# Designing a nanobody against an HPr-rel-A system PqqD family protein

Target, an HPr-rel-A system PqqD family protein: MPDPAYRAAPPGALRVEPLGEVTAIFDRRSVQTHLVVSPMPEILEAMGTGDCDAATLAARLAARFDLDGAADVGAILNERLGELAAMGLVERA

Starting nanobody, numbered sequentially along the chain: QVQLQESGGGLVQAGGSLRLSCAAAGRTSSIELMGWFRQAPGKEREFVGTMILDEEDPYYADSVKGRFIISRDNAKNTVYLQMNSLKPEDTAVYYCAAGTEIIYGMLSFAYWGQGTQVTVSS

All structures and changes in binding here come from computation, not measurement.

## Candidate 1: L33R, I103L, F109Y

The L33R/I103L/F109Y variant should bind far less tightly than the starting design. Originally, the binder's L33 in CDR1 rests against target L35. In CDR3, I103 meets target E83, and F109 lies on target T33 with a backbone hydrogen bond. The variant has no reliable docked structure, so the damage cannot be traced to any one substitution.

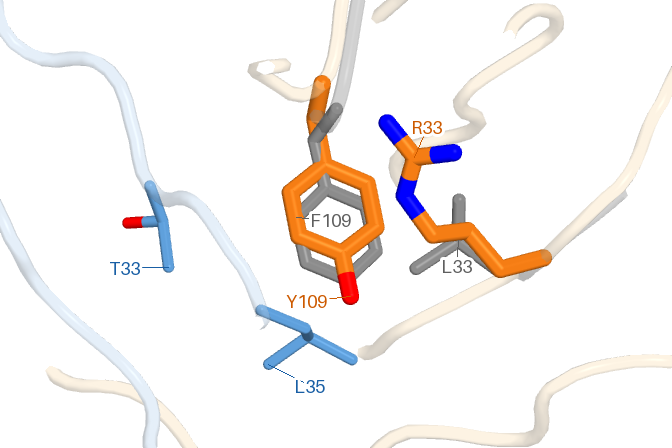
F109Y and L33R overlaid on the earlier pose near target T33 and L35, with old side chains gray, new ones orange and target residues blue. In every panel, a dashed line is a polar contact in that particular model; only those that persist from model to model count as bonds in the text.

## Candidate 2: L107V

Following L107V, the complex shows essentially unchanged predicted binding. This CDR3 residue keeps its backbone hydrogen bond to target L35, although valine no longer packs against that leucine, and neither does binder L33. A smaller hydrophobic side chain seems adequate, but the starting sequence remains the working design.

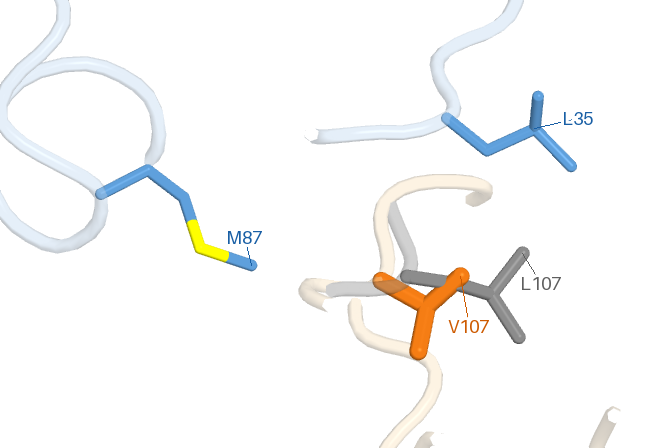
L107V with target L35 and M87.

## Candidate 3: L107S

The L107S variant shows much poorer binding in the model, with no dependable pose. Serine could in principle make the same backbone bond to target L35. Since valine is tolerated, the likely problem is putting a small polar group where the loop needs nonpolar bulk.

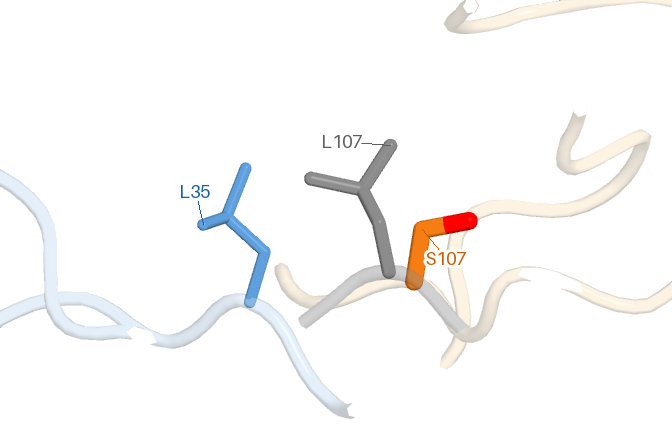
L107S beside target L35.

## Candidate 4: I102Y, I103Y, L107I

With I102Y, I103Y and L107I in CDR3, the nanobody should bind more tightly. Position 102 loses steady contact with target M87, while position 103 shifts from target E83 to A86 and M87. I107 keeps the backbone bond to target L35 without leucine's packing. An aromatic ring plausibly suits the nonpolar helix surface at A86 and M87, though no substitution is tested alone. All three enter the working design.

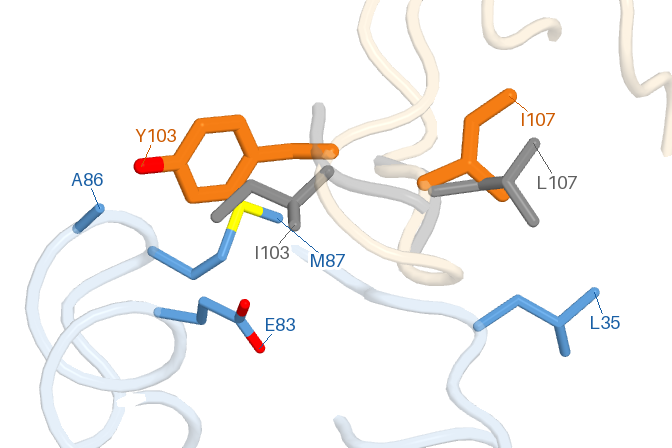
L107I and I103Y with target L35, E83, A86 and M87.

## Candidate 5: T50S, Y59R, F109W

Following T50S, Y59R and F109W, predicted binding is severely impaired. In the working design, CDR2 sets T50 against target L35 and Y59 against target L19 and V22, while F109 covers target T33. The variant cannot be placed with confidence. Losing a methyl group, adding a charge beside hydrophobic residues and enlarging a ring could each contribute.

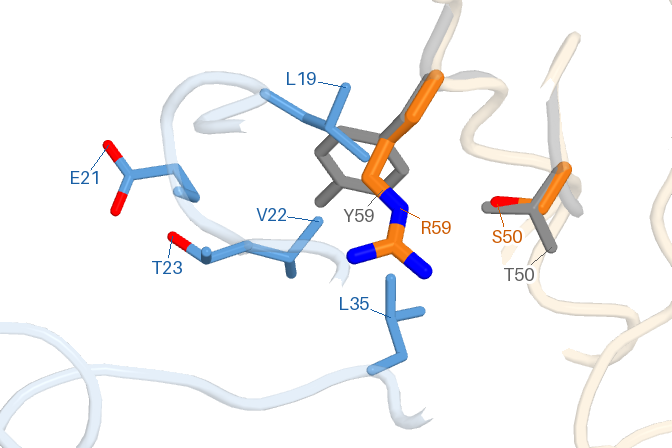
Y59R and T50S overlaid on the earlier pose, with target L19, E21, V22 and L35.

## Candidate 6: M106F

The M106F variant shows much poorer computed binding. M106 in CDR3 reaches among target V36, M40, E83, L84 and M87, whereas phenylalanine retains only V36 and M87. Binder Y103 also loses target M87. In this setting, the rigid ring apparently fits the pocket less well than flexible methionine.

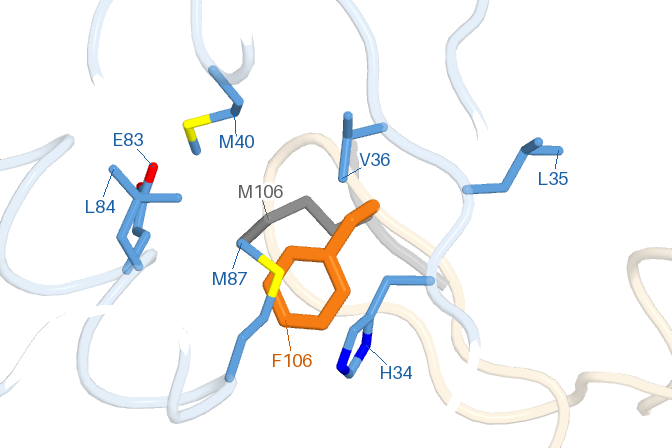
M106F among target V36, M40, E83, L84 and M87.

## Candidate 7: Y59F, S108L, F109Y

The Y59F/S108L/F109Y variant should bind far more weakly than the working design. Leucine cannot make the hydrogen bond from binder S108 to target H34. The other changes remove a hydroxyl from the ring by target L19 and V22 and add one to the ring by target T33. No trustworthy pose emerges to separate these effects.

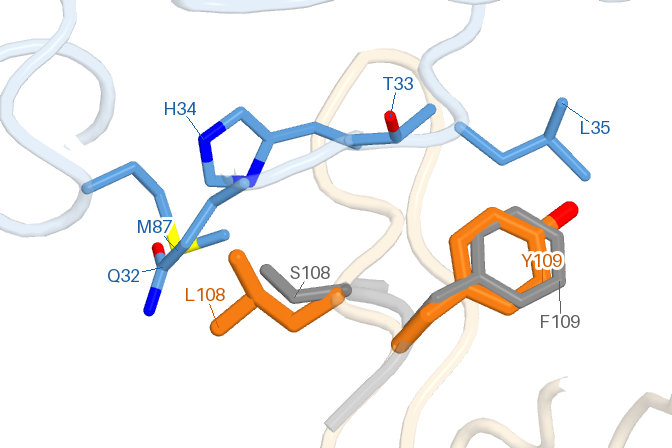
S108L and F109Y overlaid on the earlier pose, with target T33 and H34.

## Candidate 8: M106D

Following M106D, the complex shows greatly impaired predicted binding and no well-defined arrangement. Aspartate brings a short, charged side chain to the largely hydrophobic pocket of target V36, M40, L84 and M87. Burying that charge near target E83 is probably costly.

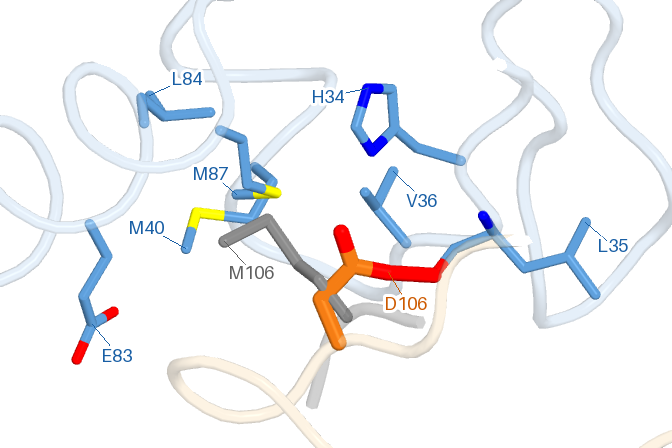
M106D with target V36, M40, E83, L84 and M87.

## Candidate 9: A110D

The A110D variant shows better predicted binding. This CDR3 alanine has no persistent target contact, and aspartate only grazes target Q32. A polar group is reasonable at the rim of the interface, but so slight a contact does not explain the gain. D110 joins the working design.

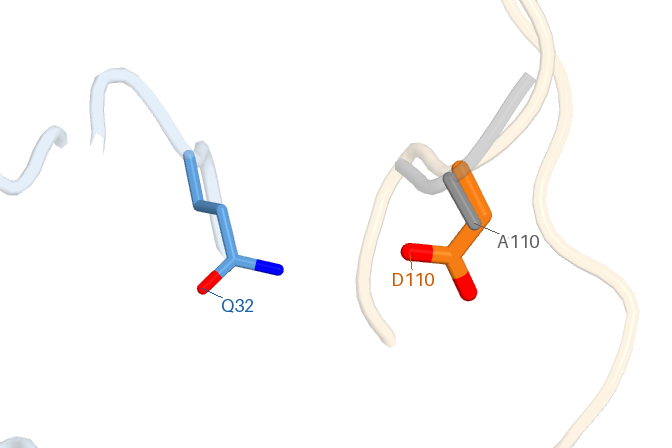
A110D near target Q32.

## Candidate 10: Y104E, M106I, I107M

The Y104E/M106I/I107M variant should bind less tightly. In CDR3, Y104 lies against target E83, and glutamate instead puts a negative charge near both E79 and E83 of the target. I106 keeps the pocket contacts and adds target H34 and L84. M107 and F109 gain packing with target L35 as binder I52 loses it, and G105 forms a backbone bond to target V37. Repulsion may outweigh these gains, though it is not isolated.

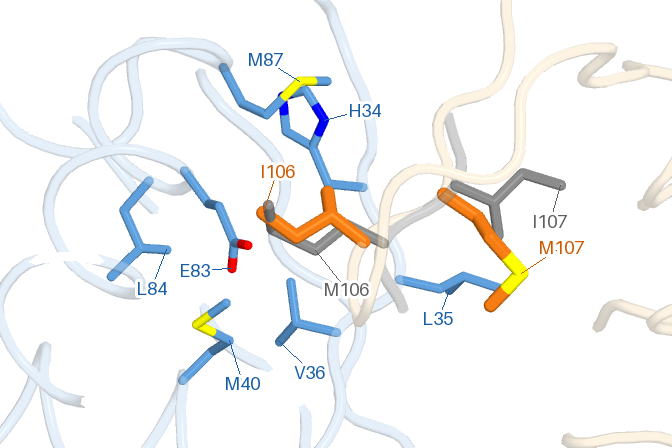
M106I and I107M with target H34, L35, V36, M40, E83, L84 and M87.

## Candidate 11: T50R, Y59L, F109Y

Following T50R, Y59L and F109Y, modelled binding falls sharply and docking is uncertain. Arginine brings bulk and charge beside target L35, leucine removes the ring over target L19 and V22, and tyrosine adds a hydroxyl by target T33. F109Y recurs in variants that fare badly, but always with other changes.

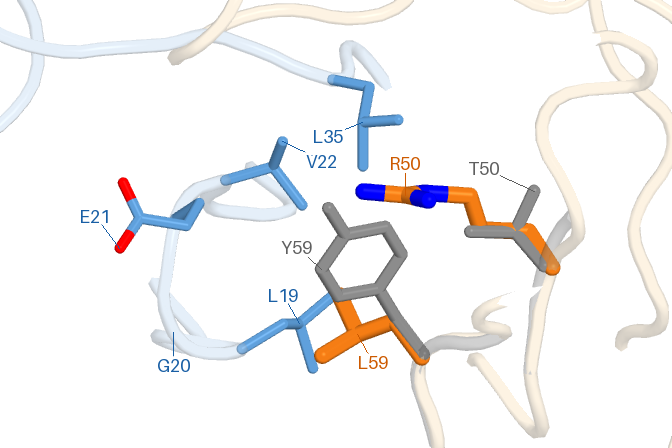
Y59L and T50R overlaid on the earlier pose, with target L19, V22 and L35.

## Candidate 12: Y59F, I107T, S108A

The Y59F/I107T/S108A variant shows much poorer predicted binding, again without a credible pose. Alanine cannot hydrogen-bond to target H34 as serine does, and the ring over target L19 and V22 loses its hydroxyl. Threonine makes position 107 polar beside target L35, which recalls L107S, although any of the three could be responsible.

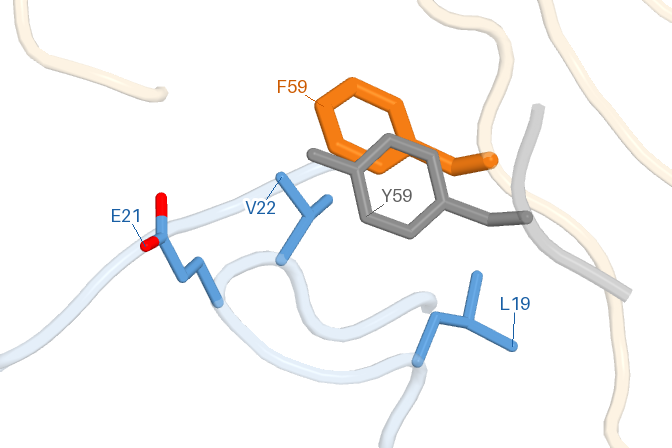
Y59F with target L19, E21 and V22.

## Candidate 13: T50Y, I52L, I107Y

The T50Y/I52L/I107Y variant should bind much less tightly. Both new tyrosines lie against target L35, Y50 also reaches target V22, and Y102 gains target A86 and M87, hydrogen-bonding to the A86 backbone. However, binder positions 33 and 52 lose target L35, Y59 loses target L19, and Y103 loses target M87. Two large rings around one leucine may displace their neighbours.

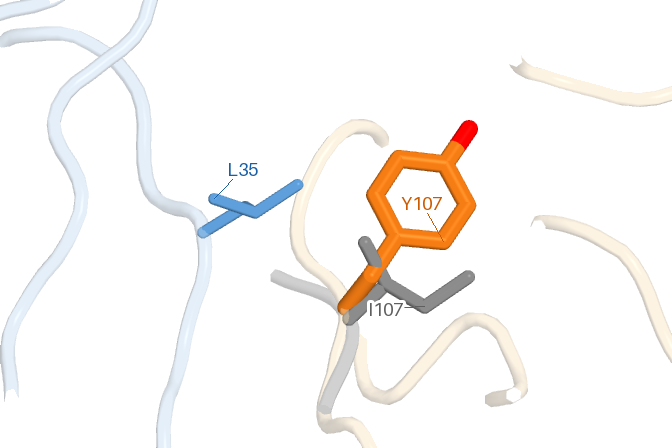
I107Y beside target L35.

## Candidate 14: M106F

Following M106F, now in the presence of D110, predicted binding is again greatly impaired. Phenylalanine holds target V36 and M87 but gives up methionine's contacts with M40 and E83. The aspartate at the rim evidently does not help the ring settle in.

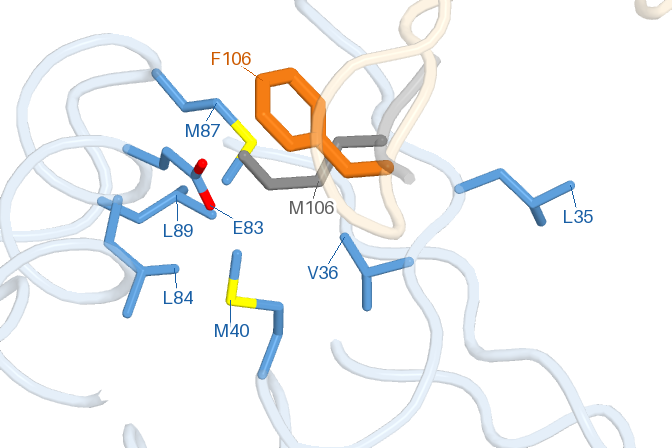
M106F with target V36, M40, E83 and M87.

## Candidate 15: Y59W

The Y59W variant shows much poorer computed binding. Tryptophan still covers target L19 and V22 and even adds a hydrogen bond to the L19 backbone. The contacts do not account for the loss.

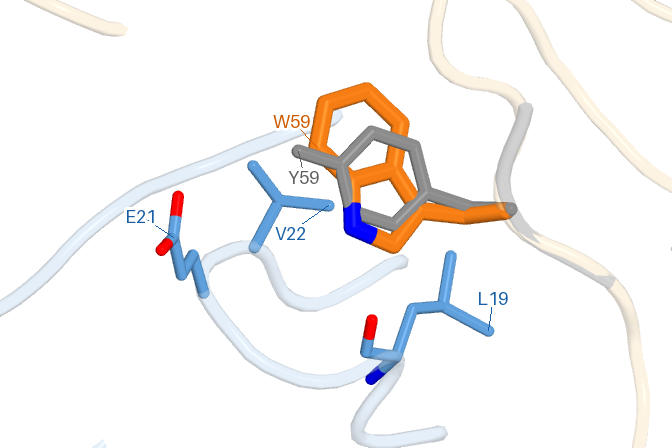
Y59W with target L19, E21 and V22.

## Candidate 16: Y104M

The Y104M variant should bind less tightly than the working design. Methionine touches target E83 just as tyrosine does, so the contacts offer little explanation. Tyrosine's flat ring may suit this helix surface better, which would also fit the result with glutamate.

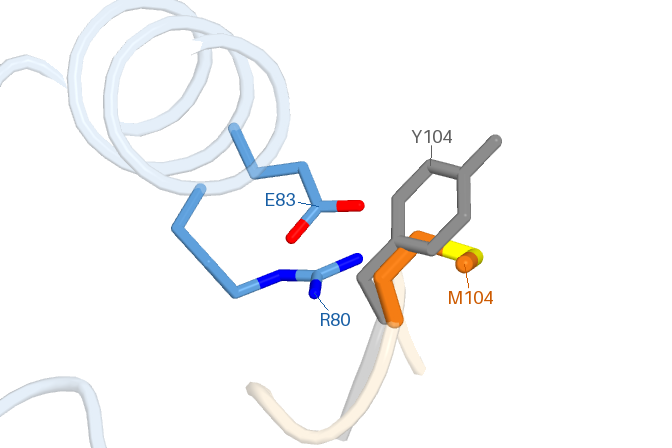
Y104M near target R80 and E83.

## Candidate 17: G105S, M106V, S108R

Following G105S, M106V and S108R in CDR3, the complex shows severely impaired predicted binding. Like glycine, S105 skims target L35, V36 and V37, and it also brushes M40 and E83. V106 gains target H34 but loses E83. R108 lies along target Q32, H34 and M87 without serine's hydrogen bond to H34. That lost bond or crowding within the loop could be to blame.

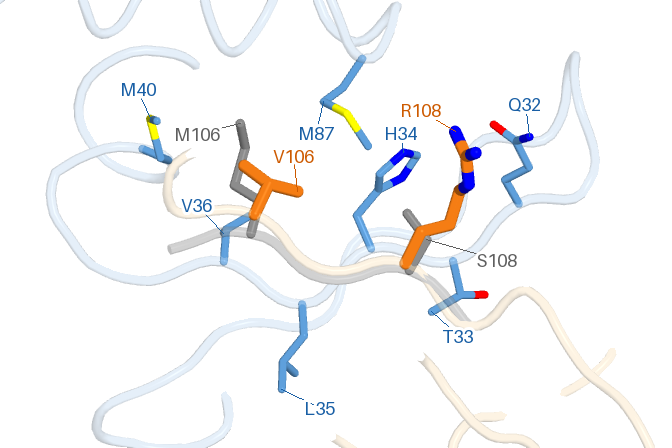
M106V and S108R with target Q32, H34, V36, M40 and M87.

## Candidate 18: L33A, D57K, M106F

The L33A/D57K/M106F variant shows better predicted binding. A33 retains only a faint contact with target L35. In CDR2, D57 has no steady partner, whereas K57 forms a salt bridge with target E21. F106 now sits among target H34, V36, M40, L84 and M87, though it loses E83.

Elsewhere, binder F47 gains target A24, Y102 gains target M87, and G105 makes the backbone bond to target V37, while I52 and Y104 lose target L35 and E83, respectively. Because M106F alone is unfavorable, the smaller residue at 33, the salt bridge or both presumably compensate or let the ring seat differently. All three substitutions are kept.

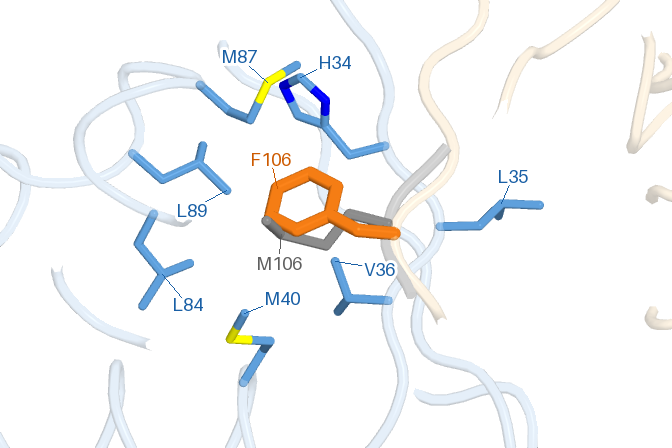
M106F among target H34, V36, M40, L84 and M87.

## The resulting design

Candidate 18 is the best overall, carrying L33A, D57K, I102Y, I103Y, M106F, L107I and A110D. It has a confidently modelled interface and is predicted to bind far better than the starting nanobody.

Its sequence: QVQLQESGGGLVQAGGSLRLSCAAAGRTSSIEAMGWFRQAPGKEREFVGTMILDEEKPYYADSVKGRFIISRDNAKNTVYLQMNSLKPEDTAVYYCAAGTEYYYGFISFDYWGQGTQVTVSS

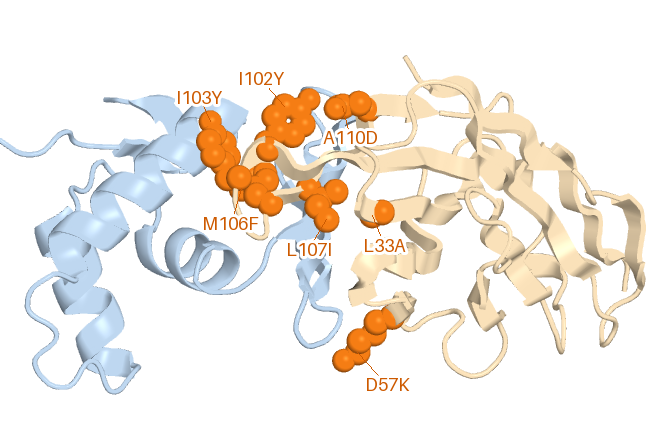
The whole final complex, with the target pale blue, the binder pale orange and side chains that differ from the start as orange spheres.

## What this target wants from a binder

The predictions favor a CDR3 that runs along the target strand, with backbone bonds from binder G105, I107 and F109 to target V37, L35 and T33. Position 107 suits a medium aliphatic side chain, and S108 supplies a hydrogen bond to target H34. Position 106 needs a hydrophobic group for the pocket of target V36, M40, L84 and M87: methionine serves, while phenylalanine is favored only alongside L33A and D57K. Tyrosines at 102 and 103 cover the target helix around M87, and tyrosine is preferred at 104.

Outside CDR3, binder T50 meets target L35, Y59 covers target L19 and V22, and K57 pairs with target E21. The framework contributes too, with F37 on target T33, F47 on target L19 and A24, E44 paired with target R28, and R45 bonded to the target V31 backbone.

The clearest things to avoid are aspartate at 106, serine at 107, tryptophan at 59 and methionine at 104. Combined changes also argue, less firmly, against negative charge near target E79 and E83, extra bulk around target L35, and replacing binder S108 or F109.